The starting design was a 65-residue minibinder, modeled with its first strand paired along a strand of venom allergen-1 from Schizophora, and with a loop and a helix resting on the neighboring surface.

Target sequence: MKSTTSILLLACLIGFAVAEDYCNKDLCWYGTHVACGHNGQFARTCPKDAALVKIDQTLKDRIVADFNKKRNFIAGGGDSNHSPACRMATMEWDDELAKLAELNVKQCEMEHDDCHNTQSFPVSGQNLAWMTYFGTPHIPSLIDGSIQMWYDELKDSSMKYIRSYHQHEENAVIGHFTVNVADRNYRLGCAASTYTETGKDYSSFLFACNFAFTNVLDQPIYTDCARPAKDCATGVNPKYPNLCSTSEKYKVTFF

Starting design: GKYIFQLVDHEKIGPRRYRVIADVFEQDDEGRMGKKVARLRLLLHVPSVRGTLPAAVAYYMKLAS

Co-folded model of the target and the binder:
């Protein structure tokens, strides 16, 4: 009786305590958390056909593999303008980050929300992409294109920005790439929506990925080394040998 | 043909005014992104839309077609 009562009470308290309070002001340095007071619905200003894209396990695996392939290439020194990385994380999917990305794409606007931080990820980064299409889209192709566009910013990046992140002197966009290759980004979650404005013959695809960490001004994006994965305490990922194993631990705070 | 416009960069430079870079890709019959065929560098005024950037690009696409 006492043990059964204690288990039931503990299970209820654990269930309640596991629920994140996104209205906690300590999560955000600015503005209102995207989930605070959110009822889960598309914004009233969205077109009537607005819908979430179904991101099943196959698509999750595709997204994760594409990020890790690109991170492995950079971490190995594959690009002549970027040195190998000491301790580049293997990314894994995170359902909480994905759920918060869903709330962003339910606004039907290409804009960052004010705050999407979590207890686990108090400095959560975000990349957004938007494109048009006609008729029935091929969702995997549009996702691939979104991630490729963020990655292609590498042509304007260099170790100058990797060793100490700052605004590009000619205002070239490098903010998506630098989030993509941030060494402490061991988790991500993504969401997408589609919608068609009344009377238009094309539709919109809005894609958001939320990350464990972000590109922080005056801080390294990743620590570079002469030999990739030199500082991986738990070994490398055999599938992506320039990345640390999924057992590697990362501190995802400013300092 | 059908085309995909991918927003590469944008900057709000005034009330309802945007500087925009977009890439244009062919869209094939299965809905896939195909060959990149152009990069557009635009200075847009958005007089009649809700002021979102996707709507601004869509307005330009209507005028360009």
């Amino acid at each position: 009786m006492k043990s059964t009562t204690s288990i039931l009470l503990l299970a209820c308290l654990i269930g309640f305590a596991v629920a994140e309070d996104y209205c906690n002001k300590d999560l955000c340095w600015y503005g209102t958390h995207v989930a605070c007071g959110h009822n889960g619905q598309f914004a009233r200003t969205c077109p009537k056909d607005a819908a979430l894209v179904k991101i099943d396990q196959t698509l999750k695996d595709r997204i994760v593999a594409d990020f890790n392939k690109k991170r492995n290439f950079i971490a190995g020194g594959g690009d002549s303008n970027h040195s190998p990385a000491c301790r580049m994380a293997t990314m894994e999917w995170d359902d909480e980050l994905a759920k918060l990305a869903e709330l962003n794409v339910k606004q039907c606007e290409m804009e960052h929300d004010d705050c999407h931080n979590t207890q686990s990820f108090p400095v959560s980064g975000q990349n957004l992409a938007w494109m048009t299409y006609f008729g029935t889209p091929h969702i995997p192709s549009l996702i691939d294109g979104s991630i490729q566009m963020w990655y292609d910013e590498l042509k304007d990046s260099s170790m100058k920005y990797i060793r100490s992140y700052h605004q590009h002197e000619e205002n070239a966009v490098i903010g998506h790439f630098t989030v993509n290759v941030a060494d402490r980004n061991y988790r991500l979650g993504c969401a997408a929506s589609t919608y068609t404005e009344t009377g238009k013959d094309y539709s919109s695809f809005l894609f958001a990925c939320n990350f464990a960490f972000t590109n922080v001004l005056d801080q390294p994006i990743y620590t570079d080394c002469a030999r990739p994965a030199k500082d991986c305490a738990t070994g490398v990922n055999p599938k992506y040998p320039n990345l640390c194993s999924t057992s590697e631990k990362y501190k995802v705070t400013f300092f | 043909g059908k085309y995909i416009f991918q927003l590469v960069d944008h900057e709000k430079i005034g009330p309802r005014r945007y500087r925009v870079i977009a890439d244009v890709f062919e869209q094939d019959d299965e809905g896939r992104m195909g060959k990149k065929v152009a990069r557009l560098r635009l200075l847009l005024h958005v007089p009649s839309v809700r002021g979102t950037l996707p709507a601004a690009v869509a307005y330009y696409m209507k005028l360009a077609s």

All structures and binding changes described here were computed predictions, not measurements.

The binder's Phe5 and Leu7 made backbone hydrogen bonds with the target's Thr132 and Trp130, respectively, while Ile4 and Gln6 lay against target Met131. In the binder's loop, Gln27 met target Tyr133 and Phe134, and the stretch from Gly31 to Met33 reached target His138 and Ser141. The helix leaned on target Trp130, Thr132 and Tyr202. Throughout, any residue numbered above 65 is the target's.

The first step was Arg32→Lys, which according to the structural model greatly decreased binding to the target. The binder's arginine had hydrogen-bonded to His138 and rested against it and Ser141; with lysine, the binder could not be placed reliably. Since the positive charge was kept, the broad guanidinium group may have been what mattered. The starting design stayed.

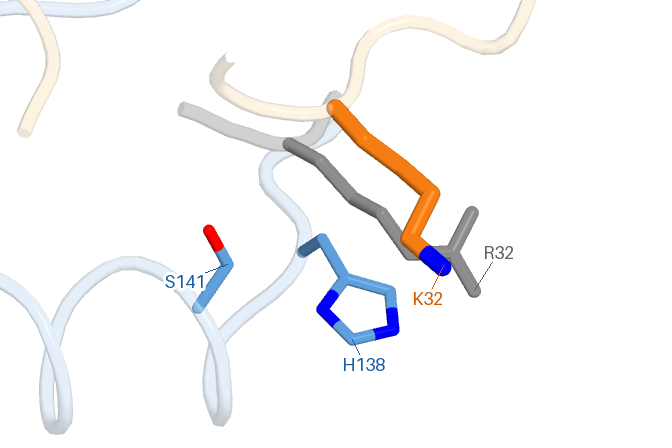
Arg32→Lys near target His138 and Ser141, laid onto the earlier design's pose, with the old side chain gray, the new one orange and target residues blue. Each close-up shows one of several predicted models, with close polar atoms joined by dashes; the discussion ignores those that don't recur across predictions.

When Gly31→Arg, Met33→Ser and Pro54→Ile were modeled together, the complex was strongly destabilized. Gly31 had made a backbone hydrogen bond with His138, Met33 had touched Met131, and Pro54 had sat against Trp130. Glycine and proline both shape the backbone, and serine offers little nonpolar surface, so any of these replacements could have contributed. No dependable arrangement emerged, and the set was dropped.

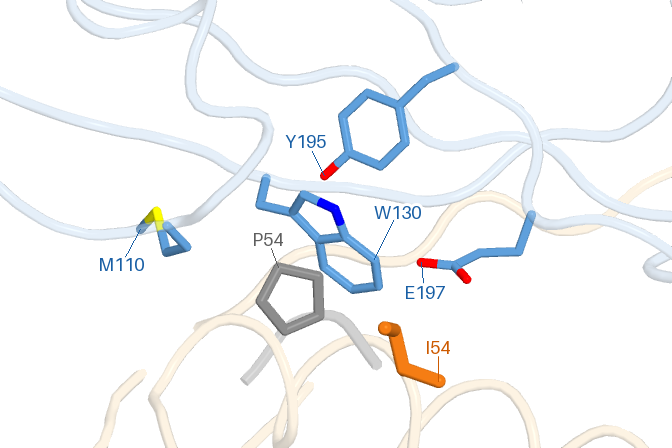
Pro54→Ile laid onto the earlier design's pose, with target Met110, Trp130, Tyr195 and Glu197.

Versus the starting design, the Phe5→Val variant was predicted to be the stronger binder. Valine kept the same backbone hydrogen bonds to Thr132, and the differences lay elsewhere: binder Arg50 reached Glu109 and Trp130, and Gly51 hydrogen-bonded to Lys200, while Val57, Ala58 and Met61 gave up contacts. The smaller, strand-favoring side chain may have let the helix settle differently. This became the best design so far.

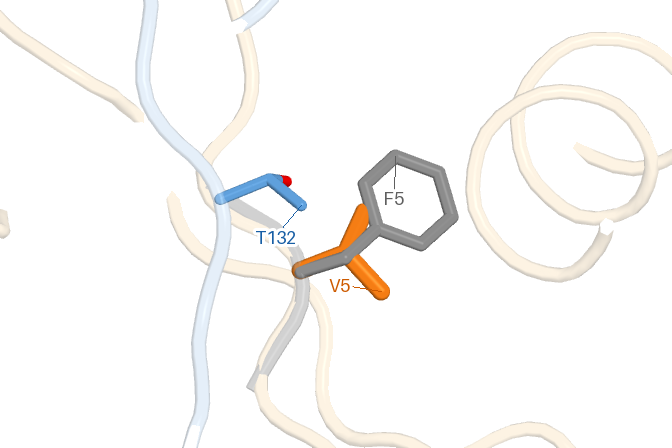
Phe5→Val beside target Thr132.

Computationally, the binder carrying Val5→Ala and Arg50→Lys bound less favorably than the best design so far. Alanine preserved the backbone bonds to Thr132, and lysine preserved the salt bridge to Glu109 while moving from Trp130 to Met110. Alanine's lower strand propensity or the loss of the guanidinium group could have been responsible. Neither replacement was kept.

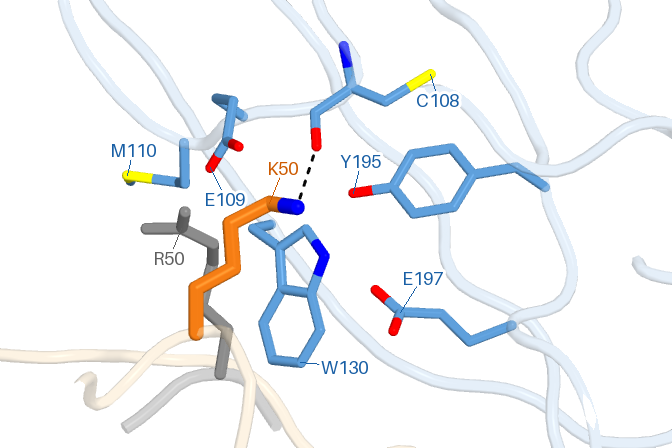
Arg50→Lys among target Glu109, Met110, Trp130 and Glu197.

Grafting Ile21→Val, Leu43→Lys and Val49→Ile onto the best design so far improved its predicted grip on the target. These positions, in the second strand, third strand and helix, had no persistent target contact before or after. However, binder Arg50 left Trp130 and gained a salt bridge to Glu197, and Leu53 came against Trp130. The benefit was presumably indirect and could not be assigned to one replacement. All three were carried forward.

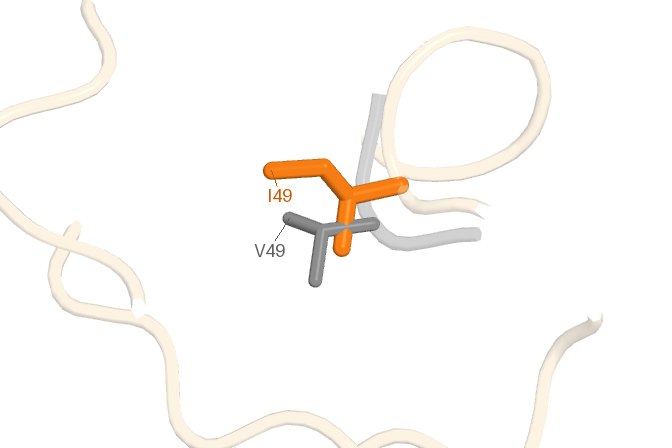
Val49→Ile, with no target residue near enough to be drawn.

Gln27→His, Gly31→Leu and Arg50→Lys, set against the best design so far, gave much weaker predicted binding. The complex was too uncertain to read new contacts from. Previously, Gln27 and Gly31 had hydrogen-bonded to the backbones of Phe134 and His138, and Arg50 had paired with Glu109 and Glu197. Loop and helix may both have been disturbed, and the variant was discarded.

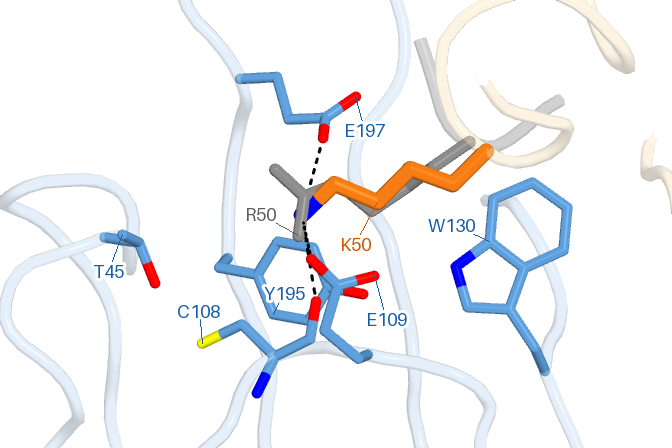
Arg50→Lys with the target's Thr45, Glu109, Trp130 and Glu197.

According to the structural model, Arg32→Gln decreased binding. The binder's arginine had lain against His138 and Ser141, whereas the shorter, neutral glutamine reached only His138. Neighboring Met33 picked up Leu142 and Gly145, but Leu53 lost Trp130. The result suggested that arginine's reach or charge suited this loop position, and it was retained.

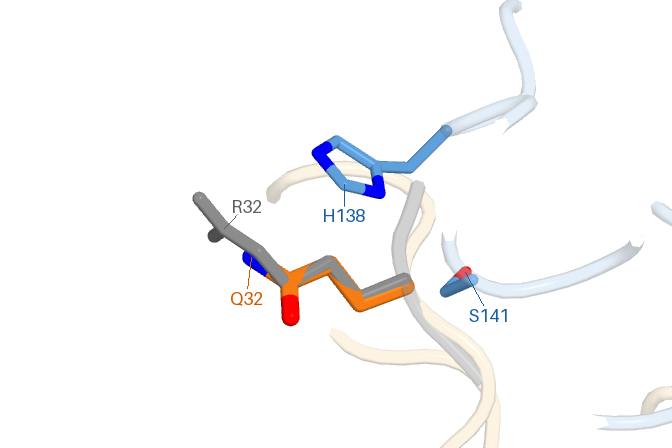
Arg32→Gln beside target His138 and Ser141.

When Gln6→Lys and Leu7→Val were modeled, the complex was severely destabilized, with no well-defined binding position. In the binder's first strand, Gln6 had touched Met131 and Met149 and hydrogen-bonded to the Gly145 backbone, while Leu7 had nestled against Met110 and Trp130. A charge between methionines could have been costly, as could a shorter side chain beside the tryptophan. The pair was rejected.

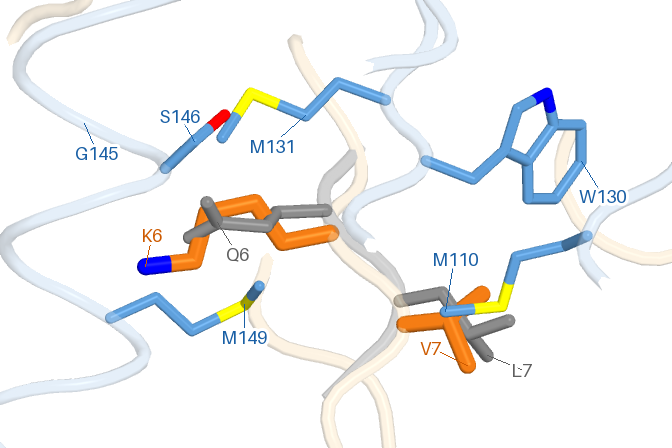
Gln6→Lys and Leu7→Val with target Met110, Trp130, Met131, Gly145 and Met149.

Versus the best design so far, the variant with Ile4→Lys, Gln27→Asn and Pro54→Ile was expected to be a far weaker binder. Ile4 had lain on Met131 and Tyr133, Gln27 on Tyr133 and Phe134, and Pro54 on Trp130 and Tyr202. Lysine might have suited that nonpolar patch poorly, and asparagine might have fallen short of the Phe134 backbone, but there was no trustworthy structure to check. None of these was adopted.

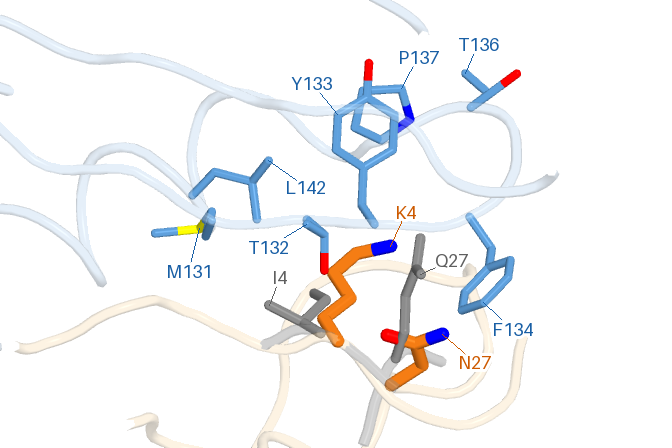
Ile4→Lys and Gln27→Asn laid onto the earlier design's pose, near target Met131, Tyr133, Phe134 and Leu142.

Computationally, the binder carrying Asp9→Ser and Ala64→Lys bound far more favorably than the best design so far. Asp9, in the first strand, had pressed against Val173, which serine only grazed; helix position 64 made no lasting target contact either way. Elsewhere, binder Tyr3 gained Phe134 and Leu53 gained Met131 and Thr132, while Pro54 left Tyr202. Removing a carboxylate from beside a nonpolar residue may have helped, as may the more positive net charge, but neither replacement was tested alone. Both were carried forward.

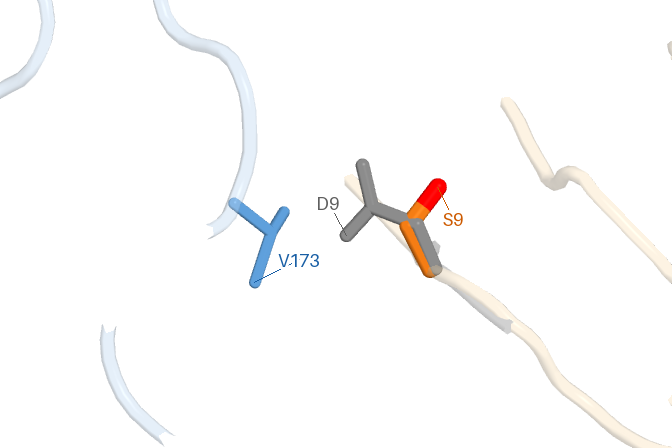
Asp9→Ser next to target Val173.

Grafting Tyr3→Lys, Ile4→Met and Glu30→Trp onto that design loosened its modeled grip. Lysine lost most of tyrosine's contact with Phe134, and methionine kept Tyr133 but exchanged Met131 for Leu142. Loop position 30 remained at the fringe of Thr136 and His138. Binder Leu7 also lost Met110, and Met61 lost Tyr202. Poorer packing along the first strand was a plausible cause, and the step was not kept.

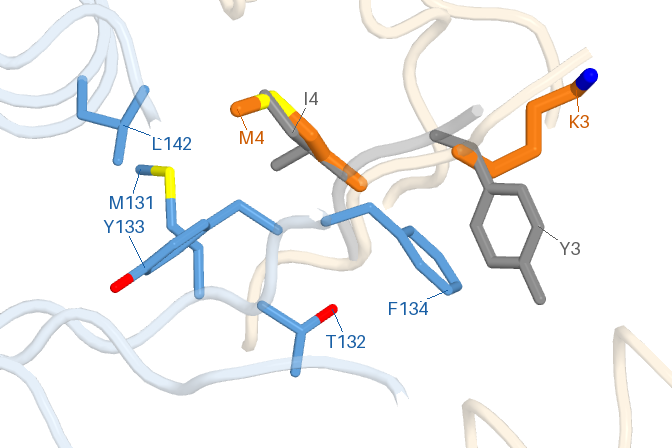
Ile4→Met and Tyr3→Lys with target Met131, Tyr133, Phe134 and Leu142.

With Arg32→His and Arg50→Thr, predicted binding was much weaker than for the best design so far. Histidine hydrogen-bonded to target His138 but no longer touched Ser141. Threonine contacted Trp130 and Tyr202, yet gave up arginine's salt bridges to Glu109 and Glu197 and its hydrogen bond to the backbone of the target's Thr45. Losing those charge pairs probably hurt, although the loop replacement may have shared the blame. Both arginines stayed.

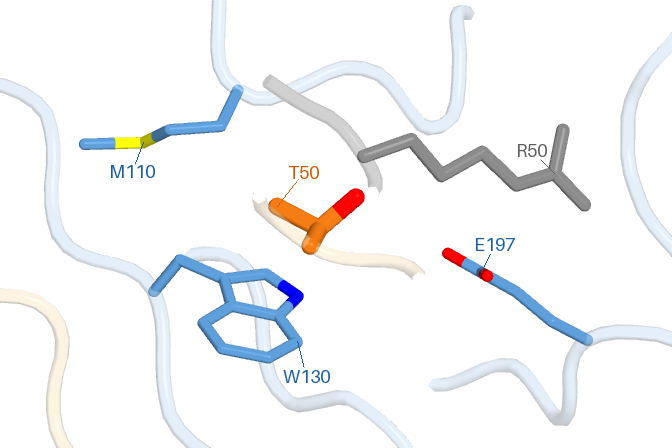
Arg50→Thr with target Met110, Trp130 and Glu197, the old binder laid onto the new pose.

According to the structural model, Ser9→Phe left binding essentially unaffected. The ring made fuller contact with Val173 and binder His10 reached Met110, while Arg50 lost its salt bridge to Glu109. Position 9 thus appeared to accept a small or a large neutral side chain, with no net reward for covering Val173. Serine remained.

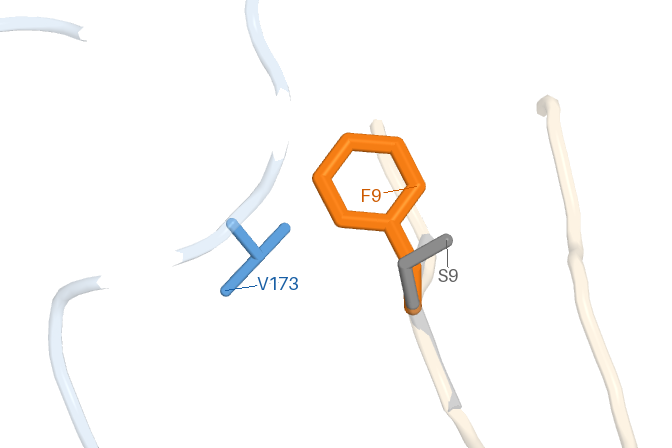
Ser9→Phe next to target Val173.

When Thr52→Ile was modeled, the stability of the complex was about the same. This helix residue went from brushing Trp130 to resting against it, as might be expected of a more hydrophobic side chain, but Arg50 lost its salt bridge to Glu197. The gain and loss may have offset each other, and threonine was kept.

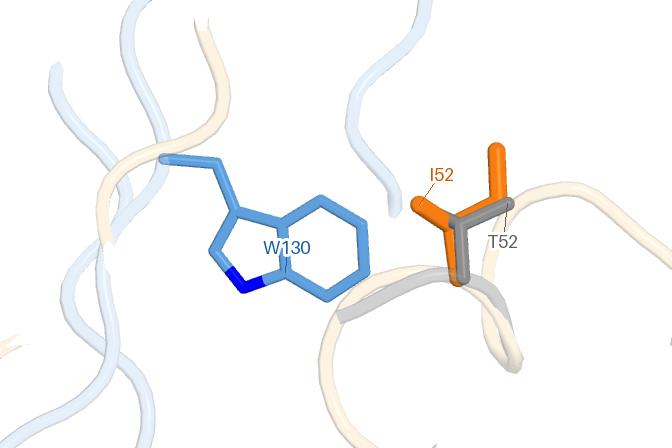
Thr52→Ile beside target Trp130.

The variant with Lys2→Trp, Tyr3→Val and Ile49→Phe was predicted to bind about as well as the best design so far. Tryptophan kept Phe134 and added Gly135, while valine only skimmed the target strand. Ile49 had by now come to touch Met110, and phenylalanine extended that contact to Trp130. The added aromatic surface possibly balanced the losses, which included the Arg50 salt bridge to Glu109 and the Met61 contact with Tyr202. The set was not adopted.

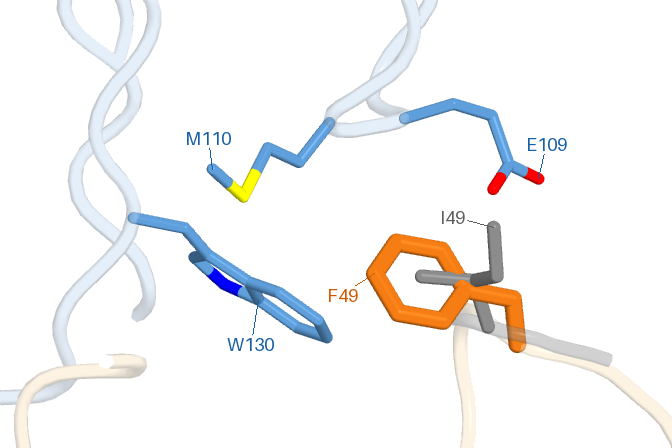
Ile49→Phe with target Glu109, Met110 and Trp130.

Computationally, the binder carrying Val8→Leu and Leu53→Met bound less favorably than the best design so far. Leucine at strand position 8 made closer contact with Met149, whereas methionine in the helix kept Trp130 and Thr132 but lost Met131. Branched Leu53 may have fitted this surface better than a flexible chain, though the two effects were not separated. Both replacements were dropped.

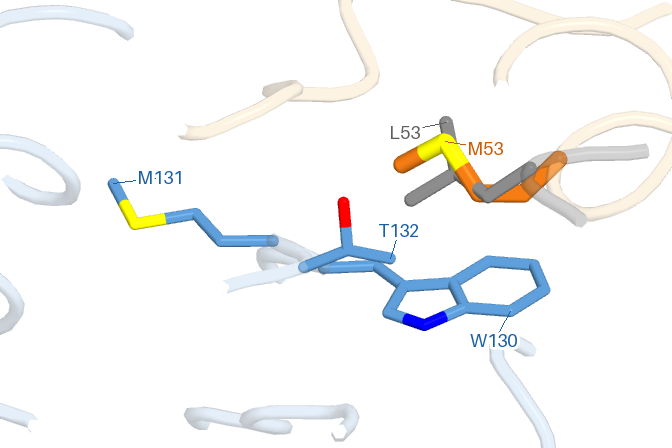
Leu53→Met against target Trp130, Met131 and Thr132.

Grafting Tyr3→Ala, Arg50→Asp and Leu53→Met onto the best design so far sharply loosened its predicted grip. Aspartate put a negative charge close to Glu109, where arginine had paired with that residue and Glu197, so repulsion was a likely contributor. Alanine also surrendered most of the contact with Phe134, and methionine again missed Met131. The variant was set aside.

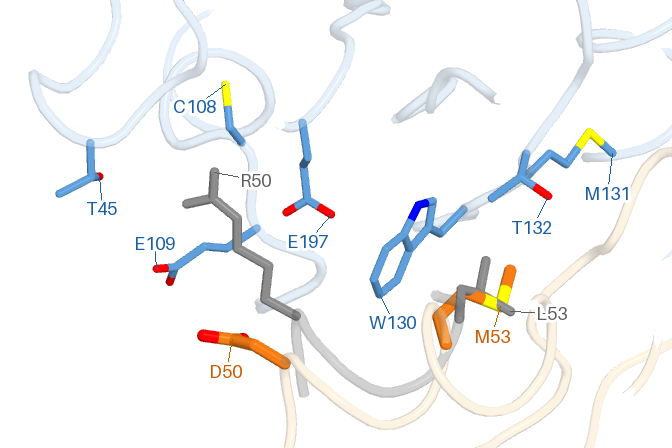
Arg50→Asp and Leu53→Met with the target's Thr45, Glu109, Trp130, Met131 and Glu197.

Ile4→Phe, Leu7→Met and Arg32→Lys, compared with the best design so far, gave far weaker computed binding. Phenylalanine traded Met131 for Leu142, as methionine had at position 4, and Met7 held Trp130 but lost Met110. Binder Gln27 also left Tyr133, and Arg50 lost its salt bridge to Glu109. Lys32 still touched His138 and Ser141, so its contacts showed no defect, although this replacement alone had fared badly in the starting design. Nothing was carried forward.

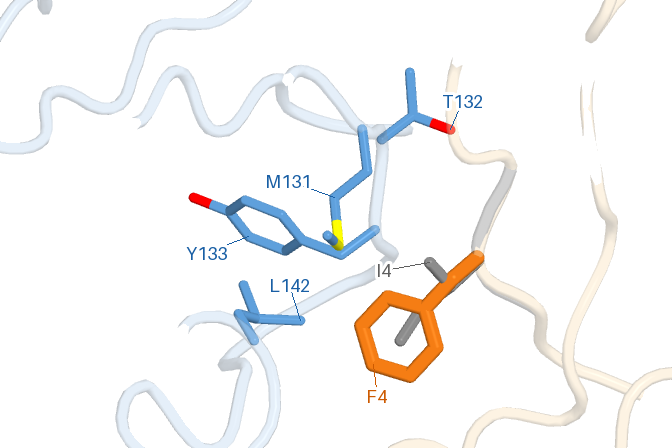
Ile4→Phe with target Met131, Thr132, Tyr133 and Leu142.

The best design overall combined Phe5→Val, Asp9→Ser, Ile21→Val, Leu43→Lys, Val49→Ile and Ala64→Lys. It was predicted to bind far better than the starting design, and its interface was modeled with confidence.

Final design: GKYIVQLVSHEKIGPRRYRVVADVFEQDDEGRMGKKVARLRLKLHVPSIRGTLPAAVAYYMKLKS

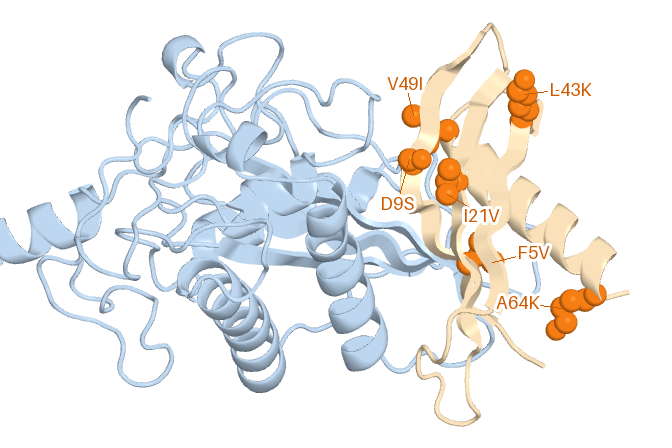
The whole final complex, with the target pale blue, the binder pale orange and the side chains that differ from the start as orange spheres.

Taken together, the predictions favored a binder strand paired with the target's Trp130 and Thr132 through the backbones of positions 7 and 5. Valine was preferred to phenylalanine at position 5. Around it, the favored side chains were branched and hydrophobic at Ile4, against Met131 and Tyr133, and at Leu7, against Met110 and Trp130, with neutral Gln6 between the target's Met131 and Met149. Tyr3 lay on Phe134, although valine was tolerated there alongside new aromatic residues. An uncharged residue, small or large, suited position 9.

In the binder's loop, the predictions favored keeping Gln27 against Tyr133 and Phe134, Gly31 at the His138 backbone, and arginine rather than lysine or glutamine at position 32. In the helix, they favored Arg50 facing the acidic Glu109 and Glu197, with nonpolar Ile49, Leu53, Pro54, Val57 and Met61 covering the surface formed by Met110, Trp130, Thr132 and Tyr202. Extra hydrophobic bulk at positions 9 and 52 brought no predicted gain. On the less direct evidence of combined replacements, the things to avoid were lysine at positions 4 and 6, exchanging the branched side chains at 4, 7 and 53 for methionine, replacing Gly31 or Pro54, and giving up Arg50, particularly for a short neutral or acidic residue.